Student: What is the target?

Tutor: It is a protein from the Patescibacteria group containing a HicB-like antitoxin domain. The site combines an exposed strand edge, a partly hydrophobic helix face and a charged loop.

Student: Here is the target sequence: MKKKYLIKTIHGEFYALIWFDKRDKVYFVSIPTFPGVITEARSLAEAKKYAGEVIELQCLAALDEKKIIVDDTKHVHGKFARSGTFSLVI

And the starting binder, an 87-residue minibinder: EPVRIDFAISPLLGVGAVVELAPPGEDAAEAGVVVSVRRLGDWVRVRVRDAARPDEPPDTFYLRVDRVRRLAAAGAATRPRFRRLPR

This is the structural model for those sequences.
């Protein structure tokens, strides 16, 4: 059964869907804001940590494309350093 | 000697490699083609296009570097399988 977790990152708050797969014996993590993104973990605690890391990497990729980040609680983030202007529109 | 961890060319995950795409917990798999591989610190980001759905964006898989190293060290030849969300 998939459970939804709110993951706090430096780029904002994002939901992660996390579930245990009995056949593969791993926790799968998906990030609905970044469709098609998936990773695996060995425990729920590790899955939450990995969700945060993957979200940050996806956010950095979006900022390199000069998009505005709007997190899942609808806060507009960030001010990312080098030029002071970064945005994600999802 | 250790396998190089910088996978500009991984024999199993290079651009153009054919891999399996399967829903979690299922054996039935579709063919996927690796379209990009990039190391990002302790992560490898692998993007895979479903060969049956070329118009859809590729899926993005994040693998820990140590998992990729273990895959390379195993050497023997079942195609890598990625677990994707059902469409």
């Amino acid at each position: 059964m998939k459970k939804k977790y709110l993951i706090k990152t430096i780029h904002g708050e994002f939901y992660a869907l996390i579930w245990f797969d009995k056949r593969d014996k791993v926790y799968f993590v998906s990030i609905p804001t970044f469709p098609g993104v998936i990773t695996e973990a060995r425990s729920l605690a590790e899955a939450k940590k990995y969700a945060g890391e993957v979200i940050e990497l996806q956010c950095l990729a979006a900022l390199d494309e000069k998009k505005i980040i709007v997190d899942d609680t609808k806060h507009v983030h960030g001010k990312f350093a080098r030029s002071g202007t970064f945005s994600l529109v999802i | 000697e250790p396998v190089r961890i910088d996978f500009a060319i991984s024999p199993l995950l290079g651009v153009g490699a054919v891999v399996e795409l399967a829903p979690p917990g299922e054996d039935a798999a579709e063919a996927g083609v690796v379209v990009s591989v990039r190391r990002l610190g302790d992560w490898v980001r692998v993007r895979v296009r479903d060969a049956a759905r070329p118009d859809e964006p590729p899926d993005t898989f994040y693998l820990r570097v140590d998992r990729v190293r273990r895959l390379a060290a195993a050497g023997a030849a079942t195609r890598p399988r990625f677990r994707r969300l059902p469409r």

How do they meet?

Tutor: The binder's fourth strand, including Thr60 and Tyr62, pairs with the target backbone at Gly36 and Ile38. Binder Trp43 lies against the target helix, and the loop around binder Gly25 reaches target Arg23. All structures and outcomes here are computed predictions, not measurements. Each round is compared with the parent sequence, the best design so far.

Student: Round 1 tries D59H, R64L and R67H. What happens?

Tutor: The set ranks far worse. Leu64 still touches target Tyr50 but cannot replace arginine's salt bridge to Glu53, and His67 gives up the bridge to target Glu40. Position 59 stays peripheral, so the lost charge pairs are the likelier cause.

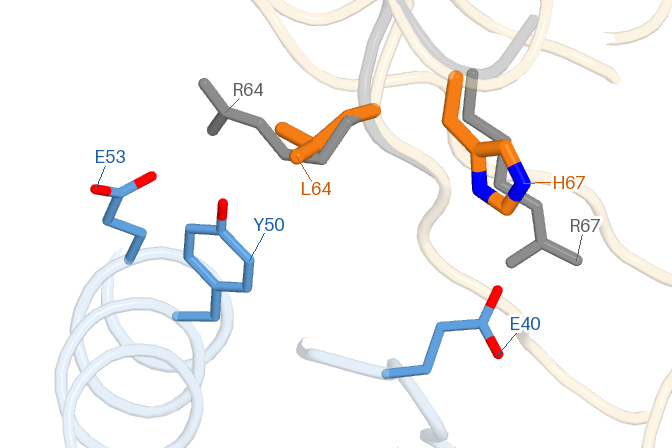
R64L and R67H near target Glu40, Tyr50 and Glu53, with old side chains gray, new ones orange and target residues blue. The close-ups each come from a single predicted structure, whose polar contacts are dashed; a bond that most other predictions lack is treated as absent in the text.

Student: And D59E, R64F and R83A in round 2?

Tutor: The predicted effect is strongly negative. Phe64 and Ala83 keep nonpolar contact with target Tyr50 and Phe28 respectively, but the salt bridges to target Glu53 and Asp24 vanish. Either loss could contribute.

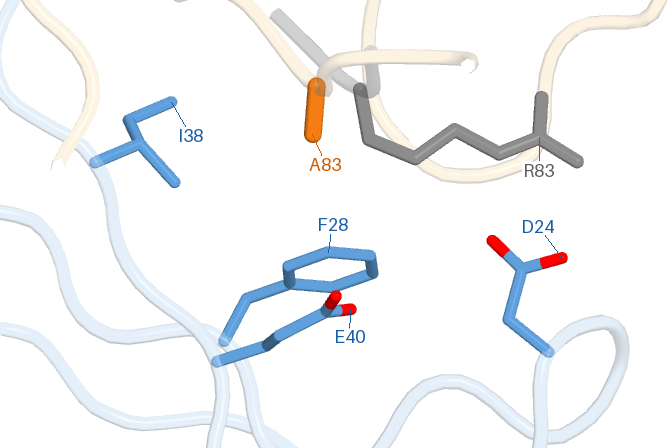
R83A with target Asp24, Phe28 and Ile38.

Student: Round 3 has D59T, R64V and R83Y.

Tutor: Together they are predicted to be very harmful. The same arginines are removed, but the binder cannot be placed reliably, so there are no new contacts to interpret.

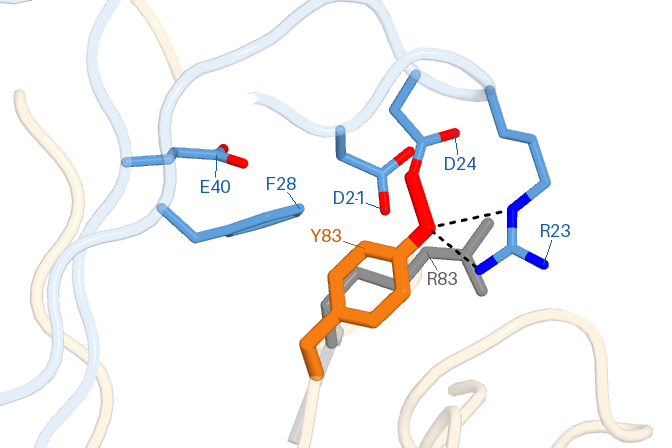
R83Y with target Arg23, Asp24 and Phe28.

Student: What about Y62F, R64Y and R67L in round 4?

Tutor: This ranks much worse, again without a trustworthy binding position. It removes the hydroxyl that bonds to target Gln58 and the charges facing target Glu53 and Glu40, which plausibly explains the decline.

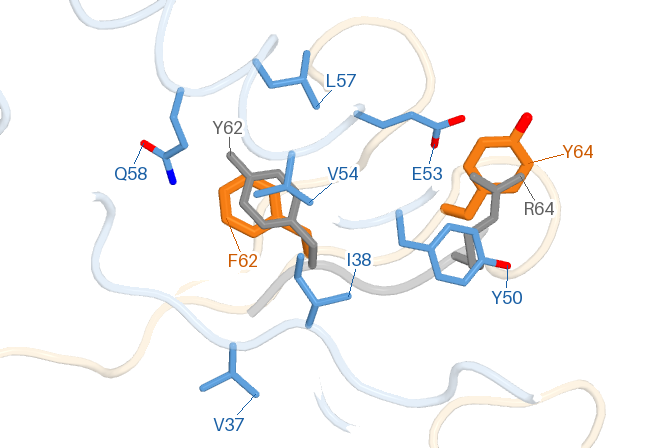
Y62F and R64Y with target Tyr50, Glu53 and Gln58.

Student: Round 5 combines A8L, R83S and L85A.

Tutor: That is predicted to be harmless, about level with the parent sequence, which stays. Ser83 loses the bridge to target Asp24 but still meets Phe28. Ala85 leaves target Trp19, binder Pro86 takes over there, and Leu8 is off the interface. The Asp24 bridge looks dispensable, pointing suspicion for rounds 2 and 3 toward position 64.

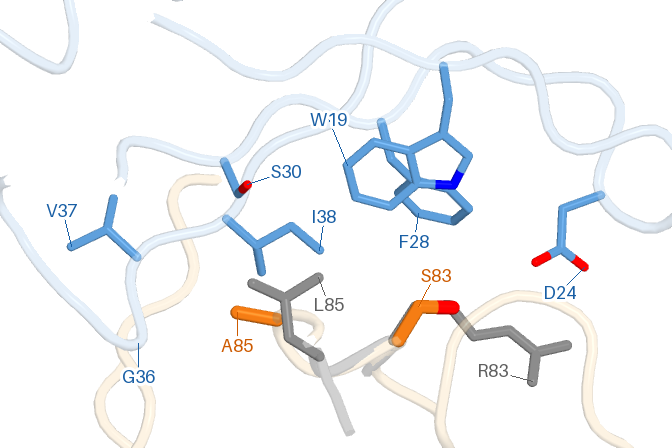
R83S and L85A with target Trp19, Asp24, Phe28 and Gly36.

Student: How do S36E, F61I and R83S fare in round 6?

Tutor: They rank better, and all enter the parent sequence. Ile61 keeps phenylalanine's contact with target Ile38, Ser83 again rests against target Phe28, and Glu36 makes no lasting contact. Binder Arg64 gains a hydrogen bond to target Tyr50. Isoleucine's preference for strands may help, though no change is isolated.

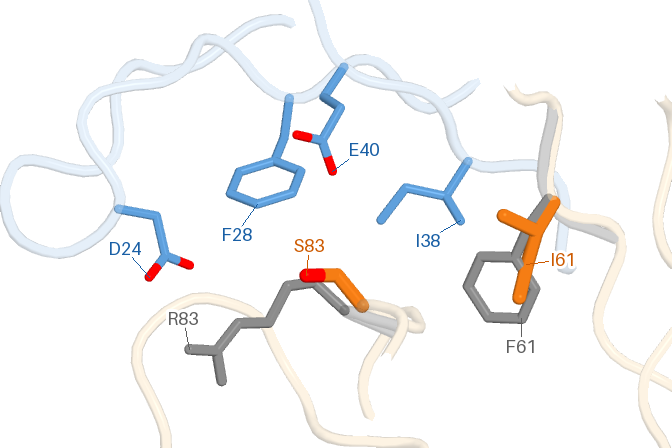
R83S and F61I with target Asp24, Phe28 and Ile38.

Student: Round 7 brings G25Y, D27Q and T60Q.

Tutor: The predicted effect is roughly neutral, so the parent sequence stands. The binder shifts, losing Gly25's backbone bonds to target Asp21 and Arg23, and Asp27's bridge to Arg23. Gln60 preserves the strand pairing, which uses backbone atoms. The contacts do not explain why the losses cost so little.

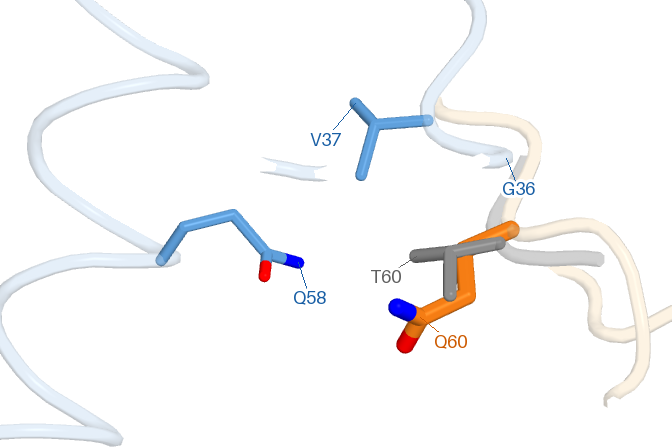
T60Q with target Gly36, Val37 and Gln58.

Student: And round 8, with G25H, D27W and R84L?

Tutor: It ranks far worse. The binder shifts and the same loop bonds disappear, while Leu84 loses arginine's faint contact with target Ile38. Binder Arg70 now approaches target Arg42, a possible repulsion. Given round 7, the loop losses alone seem an incomplete explanation.

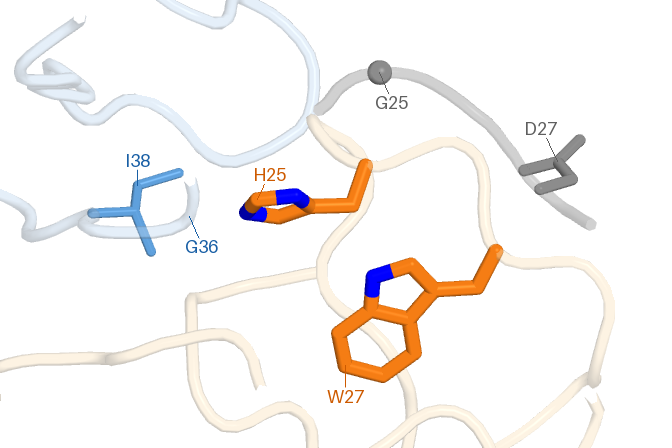
G25H and D27W near target Gly36 and Ile38, with the old binder laid onto the new pose.

Student: Round 9 tests E26K, R67L and R84Y.

Tutor: These are predicted to be very harmful. Leu67 touches target Glu40 without pairing with its charge, and neither Lys26 nor Tyr84 holds a contact. The binder moves, pulling its Pro24 off target Trp19 and Phe28. A lysine may also be unwelcome near target Arg23.

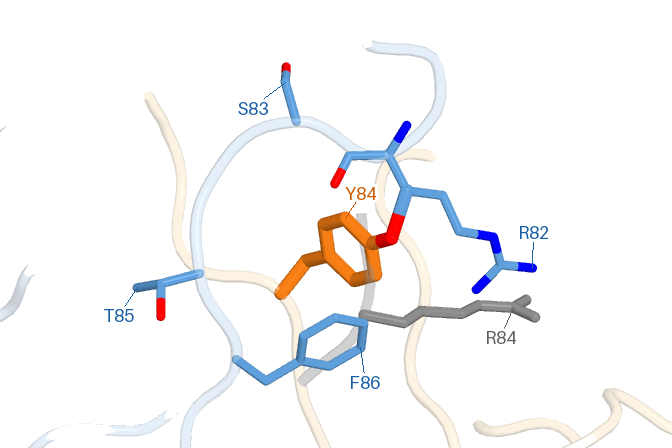
R84Y near target Arg82, Ser83, Thr85 and Phe86, with the old binder laid onto the new pose.

Student: What do G25L, E26R and D59E do in round 10?

Tutor: Their predicted effect is sharply negative. None holds a contact in the shifted complex, and both Gly25's backbone bonds and binder Asp27's bridge to target Arg23 are lost. As in round 9, a positive charge at 26 may suit that arginine poorly.

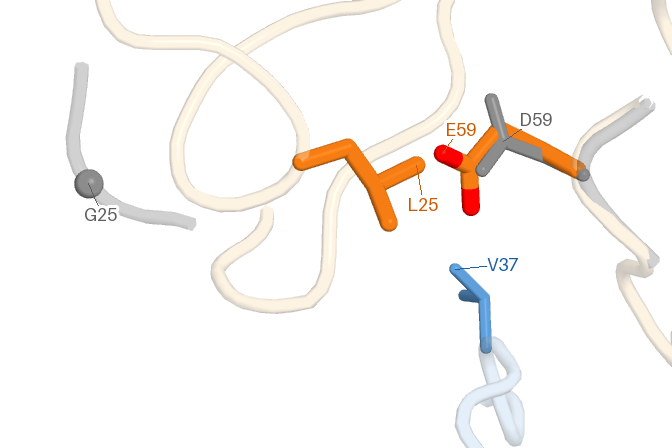
G25L and D59E near target Val37, with the old binder laid onto the new pose.

Student: Round 11 makes R47K, Y62F and R84K.

Tutor: It ranks worse. Phe62 retains the strand pairing and the packing against target Val37, Val54 and Leu57, but cannot hydrogen-bond to Gln58. The replaced arginines only graze the target, so the missing hydroxyl is the leading suspect.

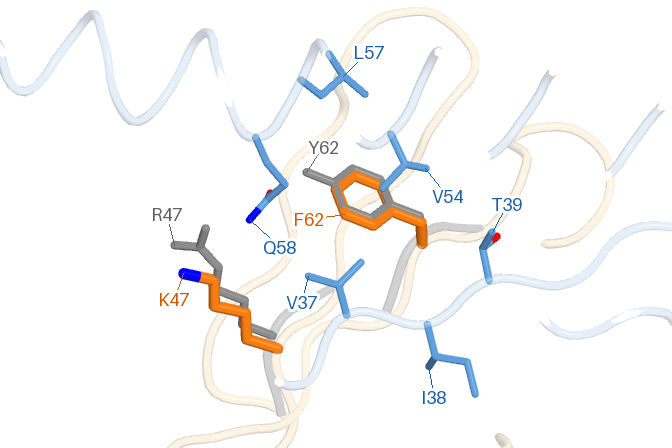
Y62F and R47K with target Val37, Val54, Leu57 and Gln58.

Student: And W43H, T60W and R64K in round 12?

Tutor: They are predicted to be harmful. His43 keeps the hydrogen bond to target Glu53, but its smaller ring misses Tyr50 and Val54. Lys64 retains the salt bridge while losing the hydrogen bond to Tyr50. Trp60 adds contact with target Gln58, apparently too little to offset the thinner coverage of the helix.

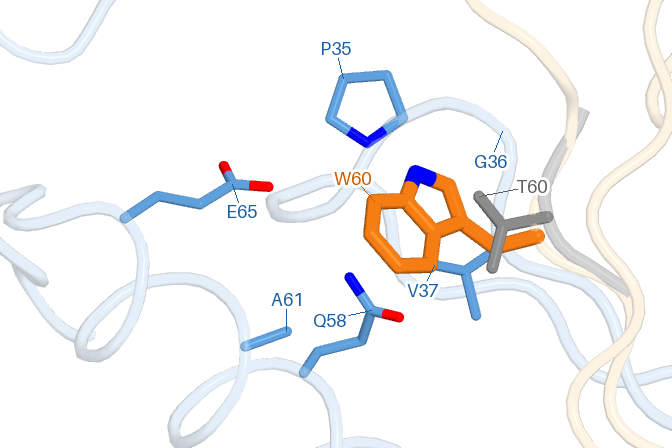
T60W with target Gly36, Val37 and Gln58.

Student: Round 13 uses G25F, E26A and Y62F.

Tutor: This variant ranks much worse. Phe62 again lacks the bond to target Gln58. Phe25 trades backbone bonds to the target loop for contact with Ile38, which binder Leu85 leaves, and Ala26 makes no contact. The disturbed loop may explain the larger fall than in round 11.

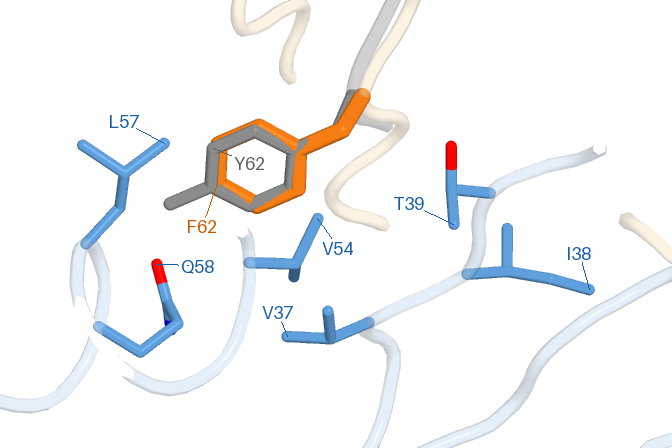
Y62F with target Val37, Ile38, Leu57 and Gln58.

Student: What about Y62W, R84K and L85M in round 14?

Tutor: The predicted effect is negative. Trp62 still hydrogen-bonds to target Gln58 but loses Val37, and binder Leu40 leaves target Leu57. Met85 reaches target Trp19, while Lys84 stays marginal. Shape probably matters at 62 as well as hydrogen bonding.

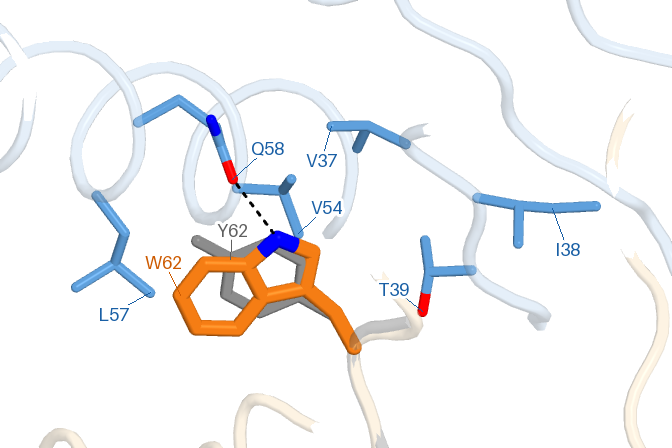
Y62W with target Val37, Val54, Leu57 and Gln58.

Student: Round 15 tries D27N, R45Q and Y62H.

Tutor: It ranks far worse, with no dependable docking. Asn27 lacks the charge that pairs with target Arg23, and Gln45 shortens a side chain that skims the helix. Histidine at 62 may be too small and polar for target Val54 and Leu57, though that is only inference.

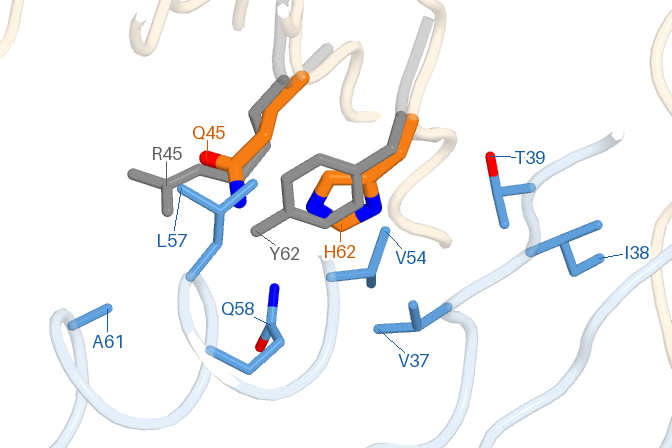
Y62H and R45Q with target Val54, Leu57, Gln58 and Ala61.

Student: And E1S, R79P and L85A in round 16?

Tutor: They are predicted to be helpful and join the parent sequence. Positions 1 and 79 have no lasting target contact. Ala85 keeps target Gly36 while releasing Ser30 and Ile38, and binder Pro86 meets target Trp19, as in round 5. A small residue may let the tail settle, but that round was only level, so the credit remains uncertain.

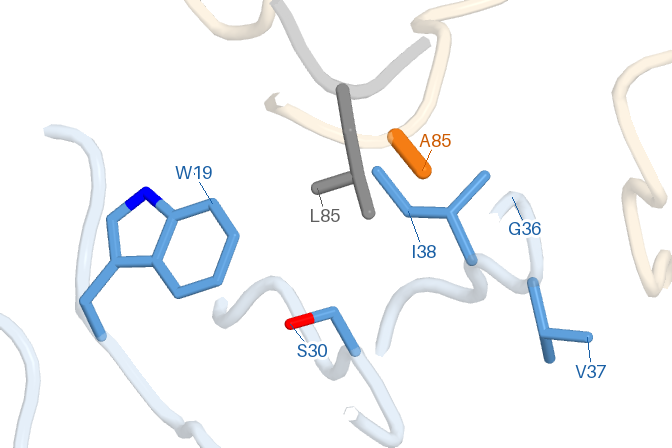
L85A with target Trp19, Ser30, Gly36 and Ile38.

Student: Round 17 has A8L, S10K and F82L.

Tutor: This ranks better and becomes the parent sequence. None of these positions holds a target contact before or after. Binder Ile61 settles against target Ile38, as it does in round 6. The gain may come through the binder's own fold, since the contacts explain little.

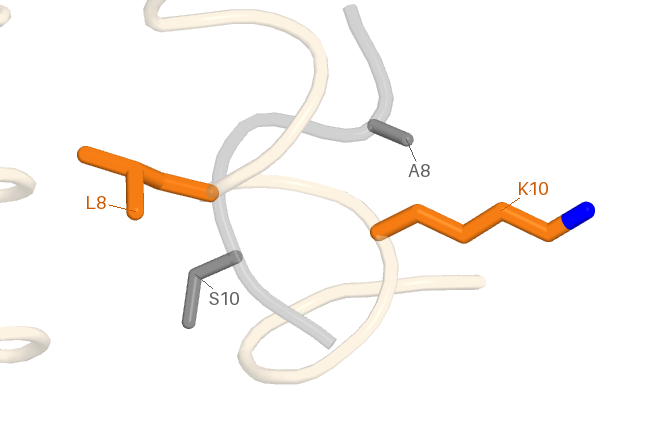
A8L and S10K, with the old binder laid onto the new pose and no target residue close enough to draw.

Student: How about P24Y, R64E and R84K in round 18?

Tutor: The predicted effect is strongly negative, and the binder's placement is unreliable. Glu64 would put an acid opposite target Glu53, and Tyr24 replaces the compact proline resting against target Trp19 and Phe28. Either could disrupt the interface.

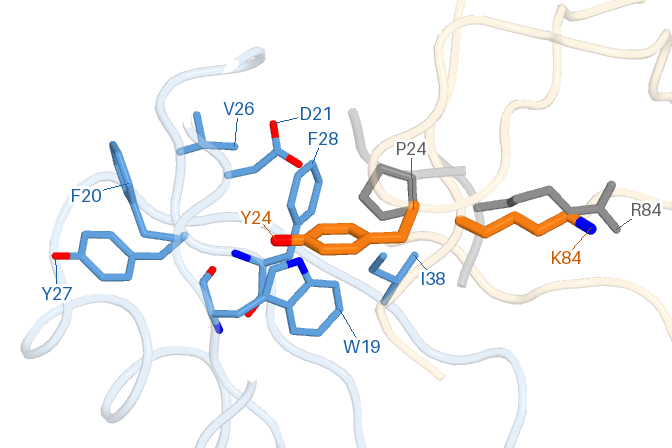
P24Y and R84K near target Trp19, Phe28 and Ile38, with the variant laid onto the earlier design's pose.

Student: Round 19 tries P24D, D59L and I61A.

Tutor: The combination is predicted to be very harmful. Binder Asp24 abandons the aromatic contacts, and Gly25 and Asp27 lose their bonds to the target loop. Ala61 hardly reaches target Ile38, while Leu59 stays peripheral. A new bridge from binder Arg81 to target Asp24 apparently cannot make up for this.

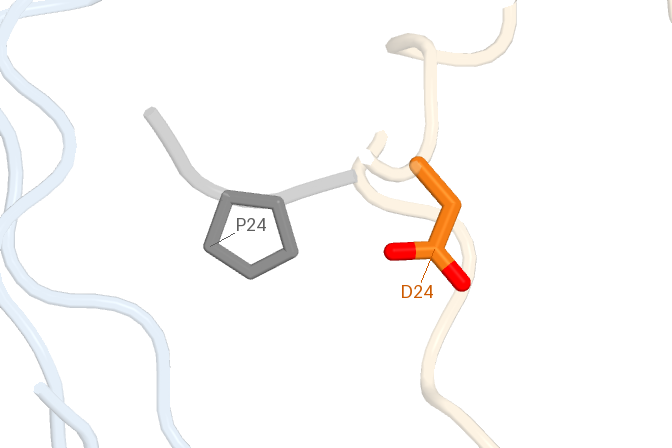
P24D, with the old binder laid onto the new pose and no target residue close enough to draw.

Student: Which design is best overall?

Tutor: The one from round 17, which ranks far better than the start and has a confidently predicted interface. It carries E1S, A8L, S10K, S36E, F61I, R79P, F82L, R83S and L85A.

Its sequence is: SPVRIDFLIKPLLGVGAVVELAPPGEDAAEAGVVVEVRRLGDWVRVRVRDAARPDEPPDTIYLRVDRVRRLAAAGAATPPRLSRAPR

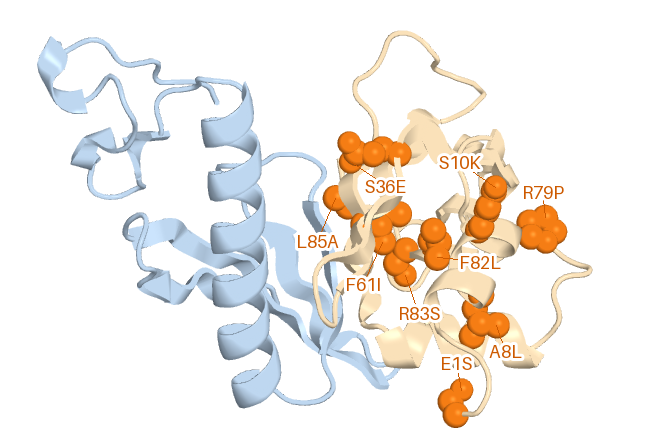
The final complex, with the target pale blue, the binder pale orange and side chains that differ from the start as orange spheres.

Student: So what does this target want from a binder?

Tutor: The predictions favor backbone pairing from binder positions 60 and 62 to target Gly36 and Ile38, with a hydrophobic residue such as isoleucine at 61. Against the target helix, they favor the broad ring of Trp43, supported by Leu40, and tyrosine at 62, which combines nonpolar packing with a hydrogen bond to target Gln58. Arginines at 64 and 67 suit target Glu53 and Glu40.

On the other side, they favor Pro24 against target Trp19 and Phe28, with Gly25 and Asp27 engaging Arg23, although round 7 shows some tolerance there. Small residues suffice at 83 and 85, with Pro86 meeting target Trp19.

Avoid removing the positive charges at 64 and 67, adding one at 26, or replacing Pro24, Trp43 or Tyr62. Because the changes come in groups, each of these preferences is an inference.